# Fitting a minibinder to a polyketide cyclase

Let's begin with one arginine. It sits on a helix right beside a tryptophan and a run of phenylalanines, offering a partner both a long flank to lean on and a positive charge to pair with. It belongs to our target, a polyketide cyclase from Gammaproteobacteria.

Here is the target: MSIIRSSHDFRLAVPSSMENTQDADAWLALMSDSGWRVLTDFRNWPNWIPGVRGVEQADSEPPARGTKLLVDRGHKTATCCIDRWDPPRSLQISINLTAGELAYGFLIETSPKNAEMRISLDLERSLIGMSRIAAFFFRWRLQKLGPKILANLAARTRLAEKD

And here is our starting binder, 85 residues long: DDDDDEDEEEILLFLIVLFFMELYESMPPSERRALEILIEALMLYMLILQSRRNGGKYEGVVEEFVDDFIIERLDEERDADDDDD

Predicted complex (target, then binder):
Amino acid sequence: MSIIRSSHDFRLAVPSSMENTQDADAWLALMSDSGWRVLTDFRNWPNWIPGVRGVEQADSEPPARGTKLLVDRGHKTATCCIDRWDPPRSLQISINLTAGELAYGFLIETSPKNAEMRISLDLERSLIGMSRIAAFFFRWRLQKLGPKILANLAARTRLAEKD
Amino acid sequence: DDDDDEDEEEILLFLIVLFFMELYESMPPSERRALEILIEALMLYMLILQSRRNGGKYEGVVEEFVDDFIIERLDEERDADDDDD
Repeated sequence: MSIIRSSHDFRLAVPSSMENTQDADAWLALMSDSGWRVLTDFRNWPNWIPGVRGVEQADSEPPARGTKLLVDRGHKTATCCIDRWDPPRSLQISINLTAGELAYGFLIETSPKNAEMRISLDLERSLIGMSRIAAFFFRWRLQKLGPKILANLAARTRLAEKD
Repeated sequence: DDDDDEDEEEILLFLIVLFFMELYESMPPSERRALEILIEALMLYMLILQSRRNGGKYEGVVEEFVDDFIIERLDEERDADDDDD
């Protein structure tokens, strides 16, 4: 079992008109709440996560650690499990693939001191029988995937400003 | 001699992939699509060769790489359709 990791972040800055005011704290609360809602609206993942065509939760219970999701990848269906559920700031999921797993670890943090919200994504891919060459190639793919996911998440998170 | 030729071929292919990856990074993102497909096709070819040279040891990894490639093409088709709309 070989494991490849890639870490990414995206920062959303408080608008300059709001810095050093109570409006900044309210903005950060609004953005972090929006980010969590976008992140955990599983049925909307196909609109912003590459490689996802549909998501169905196996039960009707509120999401939690151990919740199972069925993810339609277009040509295959994969099972997905919530590995970490720490609302409103942390979600980790893992997707079972043919030869291993792909895990997405999201973390949402606000910093009033820095006047920003930070969304972090740790990608981890594990594959049985992965060679050093294959690891290099899959790493290149993860390095492309992470920024795309975060940019999409950030764009959808910011839609709350228009409300 | 045959082993040496295969090692030299694999090294050459890997260097070509590295060159194209560097070229990819130097291009504007809007112009990268064709080169990305070429790079991934070369990567897949190398993984298939490696699997064959090792008695099929890496077939699961090859299948995963193919799956990722297929998904990316499907996403590109979906994105292109959305842009037209």

Every structure and outcome here comes from computational prediction of the interface, and nothing is measured.

Our arginine is the target's R141, and its aromatic neighbours are F136, F137, F138 and W140. Binder helices 1 and 2 cover much of this patch, while helix 3 runs past F138 toward the target's loops. Each mutant carries several swaps, all in the binder, and we compare it with the baseline, the best design so far.

## Around the aromatic helix

Our first mutant combines E40Q, Y58H, D68L and F69M. In the baseline, E40 forms salt bridges with target R141 and K144, and D68 with R73, R125 and R141. Binder Y58 rests on target G129 and S131, and F69 grazes R141.

It ranks far lower. H58 adds a hydrogen bond to the target backbone and L68 finds target F138, but the salt bridges of both acids vanish. Leaving such a positive surface with fewer partners is the likely cost.

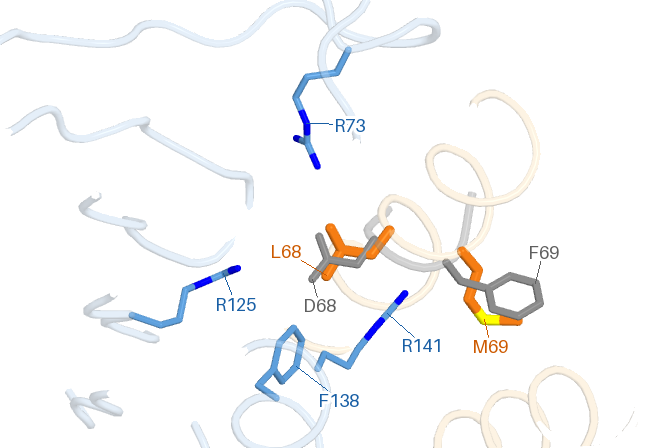
D68L and F69M near target R73, R125, F138 and R141, with old side chains gray, new ones orange and target residues blue. Only one of the repeated predictions is pictured each time, with dashes for its possible hydrogen bonds; the text goes by what most predictions agree on, which may be fewer bonds.

Next come Y24K and L47F. The tyrosine lies against target W140 and K144, and the leucine against A134 and F137.

This pair ranks far lower, and the prediction cannot place the binder reliably. Lysine may be repelled by target K144, or phenylalanine may fit the leucine's space poorly.

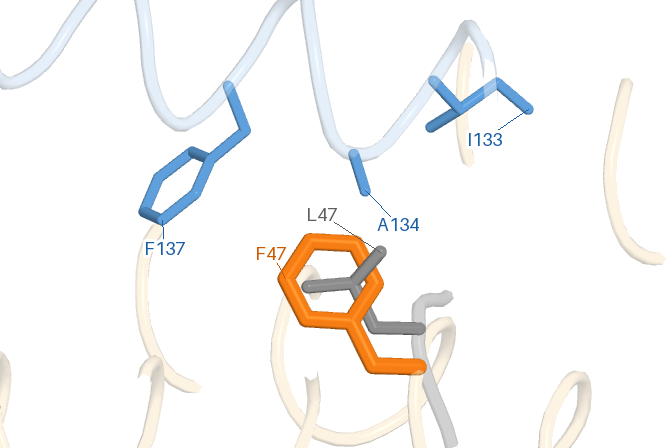
L47F beside target I133, A134 and F137.

Now take L18M, L47V, E64K and I71L. L18 touches target F136, L47 touches A134 and F137, and I71 meets G51, R73 and H75. Binder E64 nestles into the target loop at T98 and A99, hydrogen bonding there and pairing with R125.

The ranking drops steeply, with no dependable pose to inspect. A long, positive side chain beside target R125 is one plausible problem.

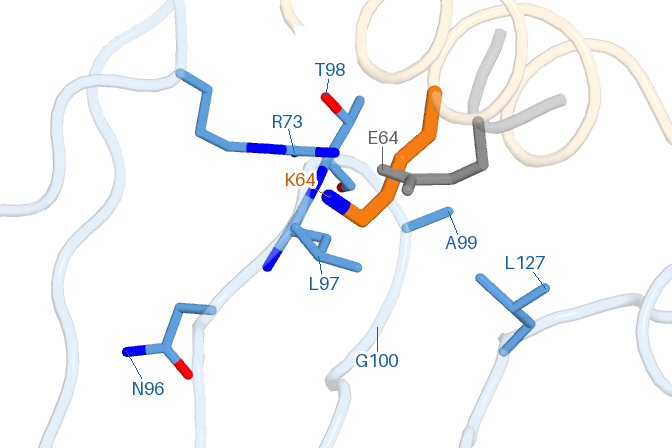
E64K, overlaid on the baseline pose, near target L97, T98, A99 and L127.

What about I39M and M43H, a turn apart on helix 2? Both original residues press against target W140, and M43 also covers F137.

The mutant ranks far lower. M39 still reaches the tryptophan, but H43 leaves it for target F138, and binder F14 loses F136 and F137. A polar ring probably cannot follow this oily surface as flexible methionine does.

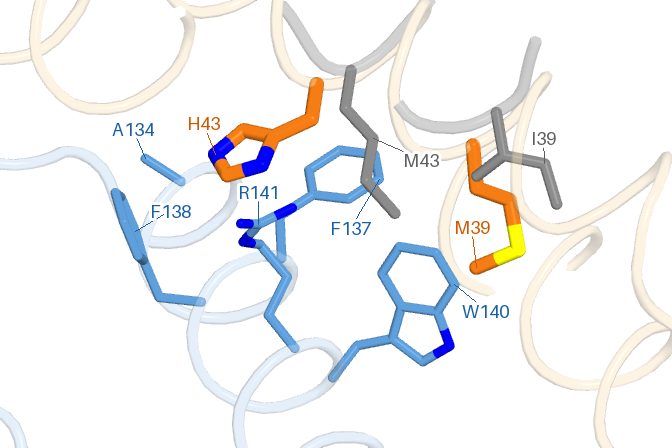
M43H and I39M against target F137, F138 and W140.

## Helix 3 and the neighbouring loops

Consider E40R, L47R, E64M and D67G. On helix 2, E40 pairs with target R141 and K144, and L47 covers A134 and F137. On helix 3, E64 pairs with target R125, while D67 engages H75 and K76.

This one lands far lower, without a trustworthy pose. I suspect charge, since acids disappear and arginines arrive opposite an already positive site.

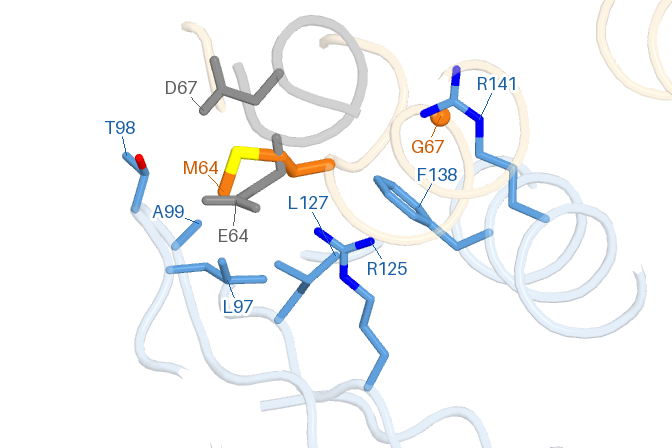
E64M and D67G, overlaid on the baseline pose, near target T98, R125, F138 and R141.

The next mutant has F14V, M43F, Q50L and V61L. F14 contacts target F136 and F137, and M43 spans F137 and W140. Q50 hydrogen bonds to target S131, and V61 touches M130 and F138.

It ranks far below the baseline. L61 adds target A99, but V14 meets only I133, F43 misses W140, and L50 has no lasting partner. Binder L47 loses its packing too, so the new shapes may disturb the fit along helix 2.

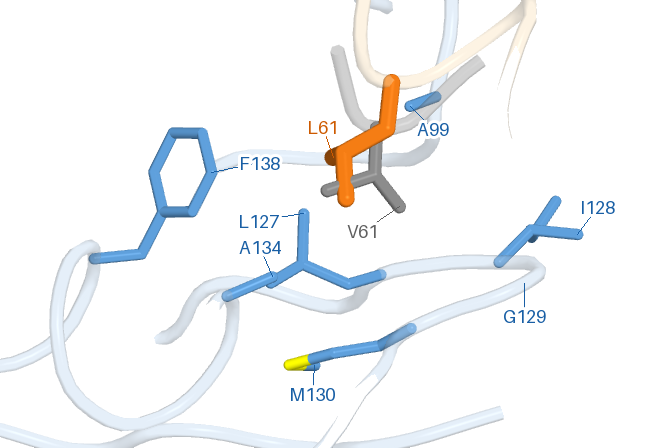
V61L among target A99, M130, A134 and F138.

Now we pair F14L with E64R. One replaces the ring lying on target F136 and F137, the other the acid tucked against T98 and R125.

The result ranks far lower, and the binder's placement is uncertain. Arginine may be too bulky and too positive for that recess, although the lost ring could matter as well.

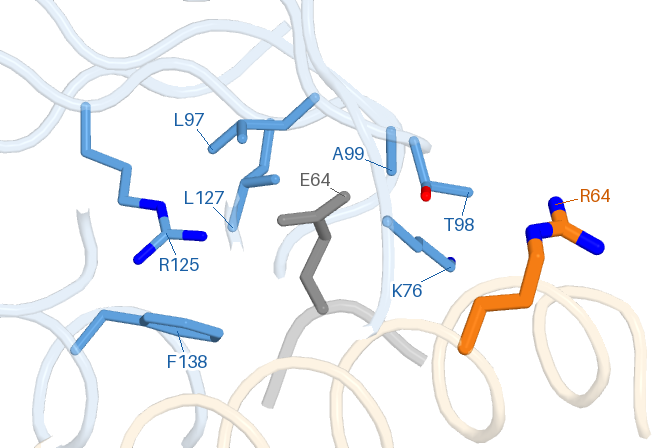
E64R, overlaid on the baseline pose, near target K76, T98 and R125.

E63G and F65V both shorten side chains on helix 3. E63 forms a salt bridge with target K76, and F65 leans on F138 and R141.

Together they rank far lower. G63 keeps no stable contact, and V65 touches target F137 and F138 but gives up R141. Valine seems too short to reach the arginine, and glycine may also loosen the helix.

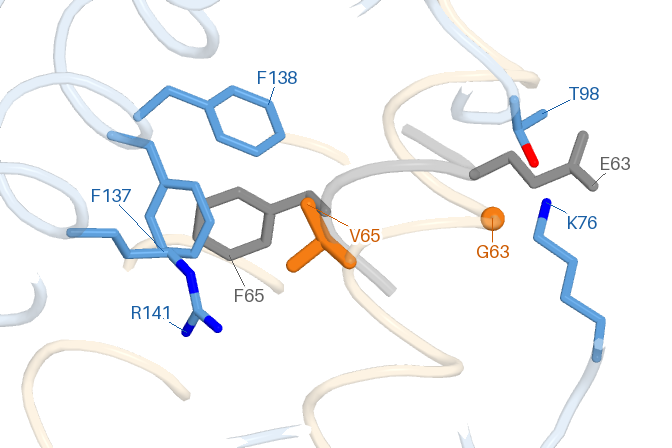
F65V and E63G with target K76, T98, F137, F138 and R141.

## The rim of the site

Here we have M21F, L47Y, F69Y and R78F. M21 sits on target F136 and W140, L47 on A134 and F137, and F69 just brushes R141. Far along helix 3, R78 hydrogen bonds to the backbone of target P46, close to the like charge of R53.

The mutant ranks far lower and yields no convincing pose. Contacts cannot tell us why, though larger rings might crowd the aromatic patch.

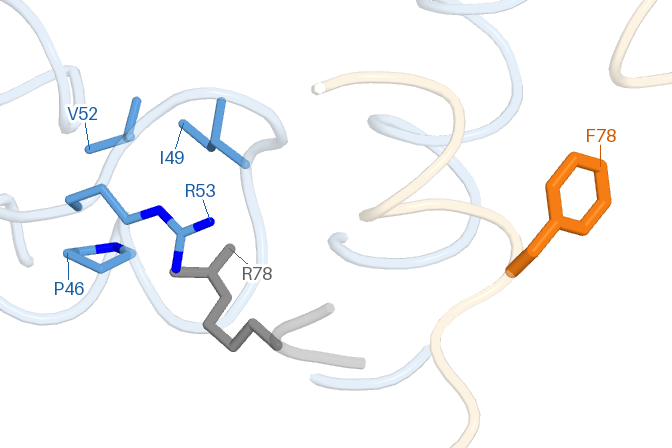
R78F, overlaid on the baseline pose, near target P46, I49, V52 and R53.

Try Y24H, M43F, F65E and D75W. Y24 and M43 both touch target W140, and F65 rests on F138 and R141. D75 pairs with target R53 and hydrogen bonds to the backbone of G51.

We end up far lower, and the binder shifts position. E65 gains salt bridges to target R125 and R141, and W75 spreads over W48, I49 and P50. Yet neither H24 nor F43 touches target W140, so the new contacts apparently fail to replace the original fit.

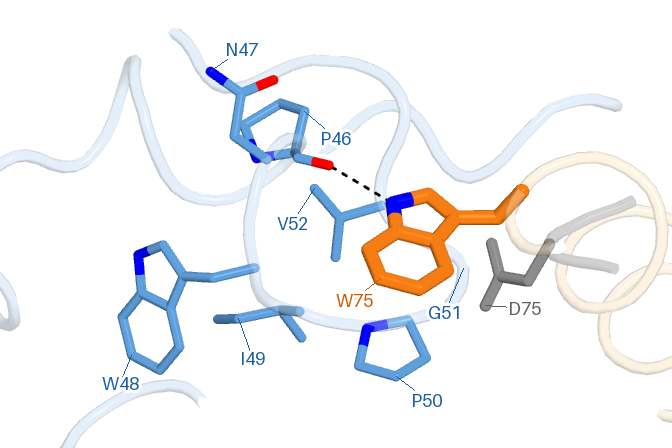
D75W beside target P46, W48, I49 and P50.

Then come E36Q, V61T, I70Q and D75Y. The acids E36 and D75 pair with target K144 and R53, respectively. V61 lies on target M130 and F138, and I70 on H75.

This mutant ranks lower, though less drastically. T61 hydrogen bonds to the backbone of target G129, but Q36 only skims W140, and Q70 and Y75 hold nothing steadily. Those losses around the rim probably outweigh the added bond.

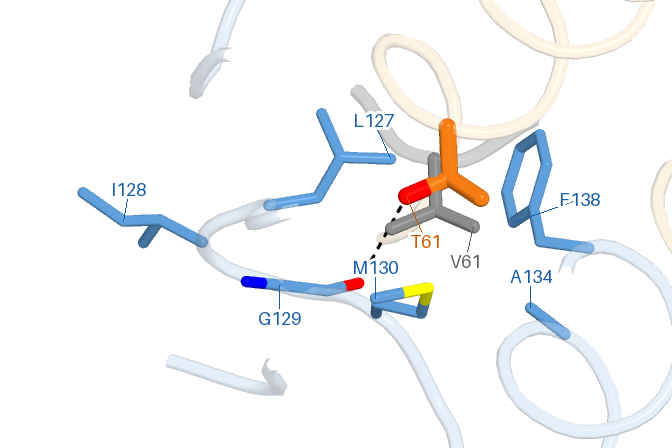
V61T near target G129, M130 and F138.

## The middle of helix 3

Our next set is L18F, V61A, E64N and E72Q. L18 meets target F136, and V61 meets M130 and F138. E64 occupies the recess by target T98, and E72 has only a glancing contact with K144.

It ranks far lower, with no settled pose to explain why. Perhaps asparagine brings a polar group into the recess without satisfying it, but any of these swaps could contribute.

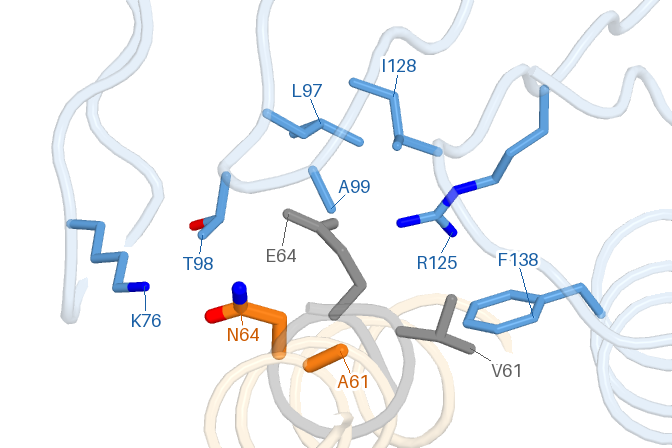
E64N and V61A, overlaid on the baseline pose, near target T98, A99, R125 and F138.

Now consider E64A with I71E. E64, remember, hydrogen bonds to target T98 and A99 and pairs with R125. I71 lies against target G51, R73 and H75.

This mutant ranks higher, and both swaps enter the baseline. A64 simply touches target T98, while E71 stays against R73 and H75 and adds a salt bridge to R73. So the elaborate network around binder E64 is dispensable, at least in this pairing. A small residue may sit easily in the recess while the acid serves better farther along, but we cannot separate the two effects.

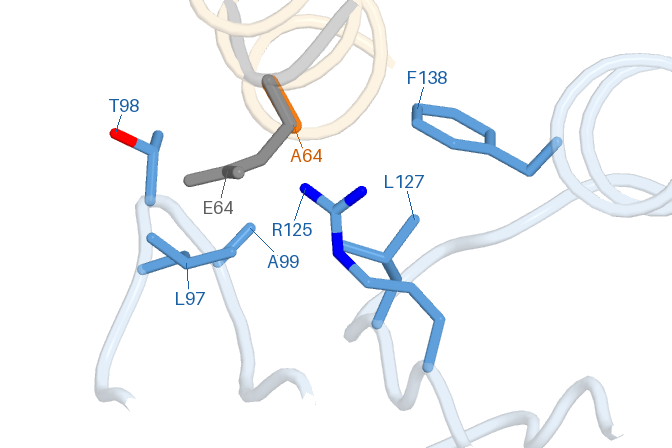
E64A facing target T98, A99, R125 and L127.

On that new baseline we try E63Q and F65W. E63 pairs with target K76 and touches T98, and F65 rests against F138 and R141.

The ranking is lower. W65 keeps target F138 but turns toward T98, A99 and A134, leaving R141. Q63 has no stable partner, and binder D67 stops packing against target K76. The cost could lie in the lost salt bridge, the ring's placement, or both.

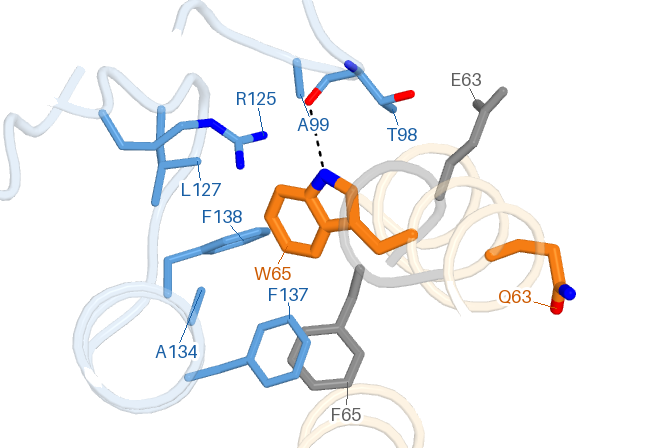
F65W and E63Q near target T98, A99, A134 and F138.

Next are M21A, L47Y, V61E and D67G. M21 covers target F136 and W140, and L47 covers A134 and F137. V61 now touches target G129 and M130, and D67 engages H75, K76 and T98.

This combination ranks far lower, and no reliable arrangement emerges. Trimming the methionine and aspartate plausibly removes support from both the oily and the charged parts of the interface.

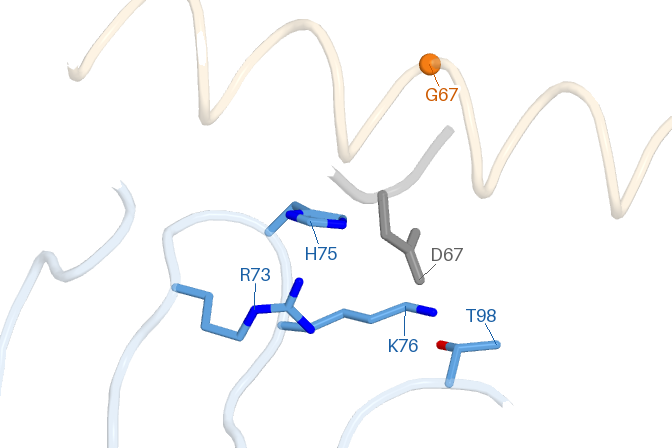
D67G, overlaid on the baseline pose, near target R73, H75, K76 and T98.

Take V17I, M46L, F65W and E72D. V17 touches target F137, and M46 touches I133 and F137. F65 leans on target F138 and R141, while E72 scarcely reaches K148.

The mutant ranks higher, so we keep all four swaps. I17 and L46 both meet target F137, W65 spans F137, F138 and R141, and D72 forms a salt bridge with R141. Binder D68 regains its packing on that arginine but loses its bridge to target R73. Notice that the tryptophan sits differently than it did alongside E63Q. Its value may depend on its neighbours, and no single swap can claim the gain.

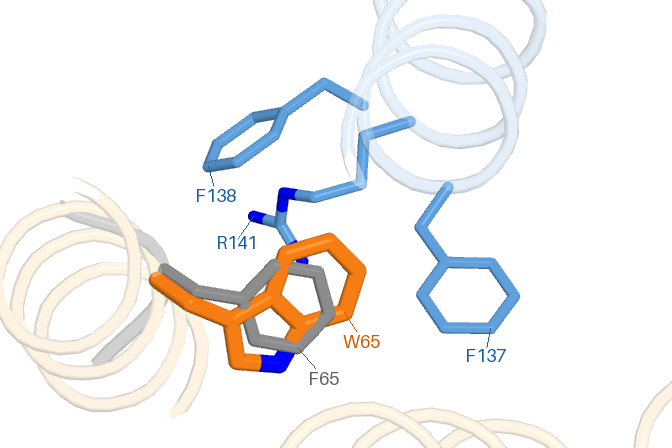
F65W against target F137, F138 and R141.

## The whole interface

That mutant is our best design, carrying V17I, M46L, E64A, F65W, I71E and E72D. It ranks far higher than the start, and its interface is predicted with confidence.

Here is its sequence: DDDDDEDEEEILLFLIILFFMELYESMPPSERRALEILIEALMLYLLILQSRRNGGKYEGVVEAWVDDFIEDRLDEERDADDDDD

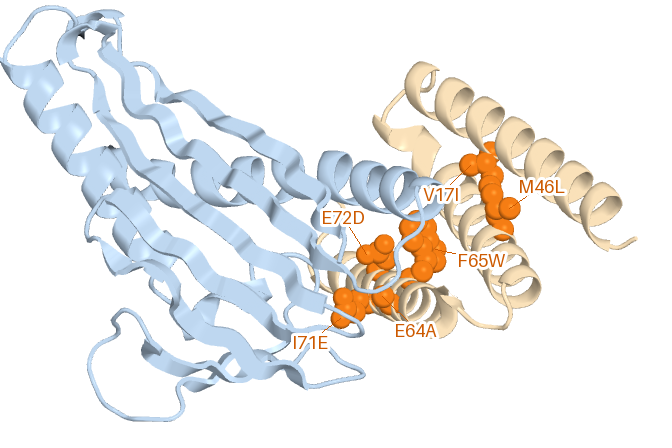
The final complex, with the target pale blue, the binder pale orange and side chains that differ from the start as orange spheres.

So what does this target want? Over its F136, F137 and W140, the predictions favor a fitted hydrophobic surface: binder F14, I17, L18, M21 and Y24 on helix 1, and I39, M43, L46 and L47 on helix 2. At binder position 65, they favor an aromatic ring that reaches both target F138 and R141.

Around that core, they favor acids facing the target's positive charges. Binder E36 and E40 meet K144, E63 and D67 meet K76, and E71 meets R73, while E40, D68 and D72 surround R141. Alanine suits binder position 64 when it comes with E71.

Because the swaps always come in groups, the warnings are inferences. The predictions disfavor positive residues at binder positions 40 and 64, glycine at 63 or 67, rings in place of M43, and the replacements tried for L47 and V61. Above all, they favor keeping the target's aromatic patch covered and giving its neighbouring arginine both a ring to lean on and acids to pair with.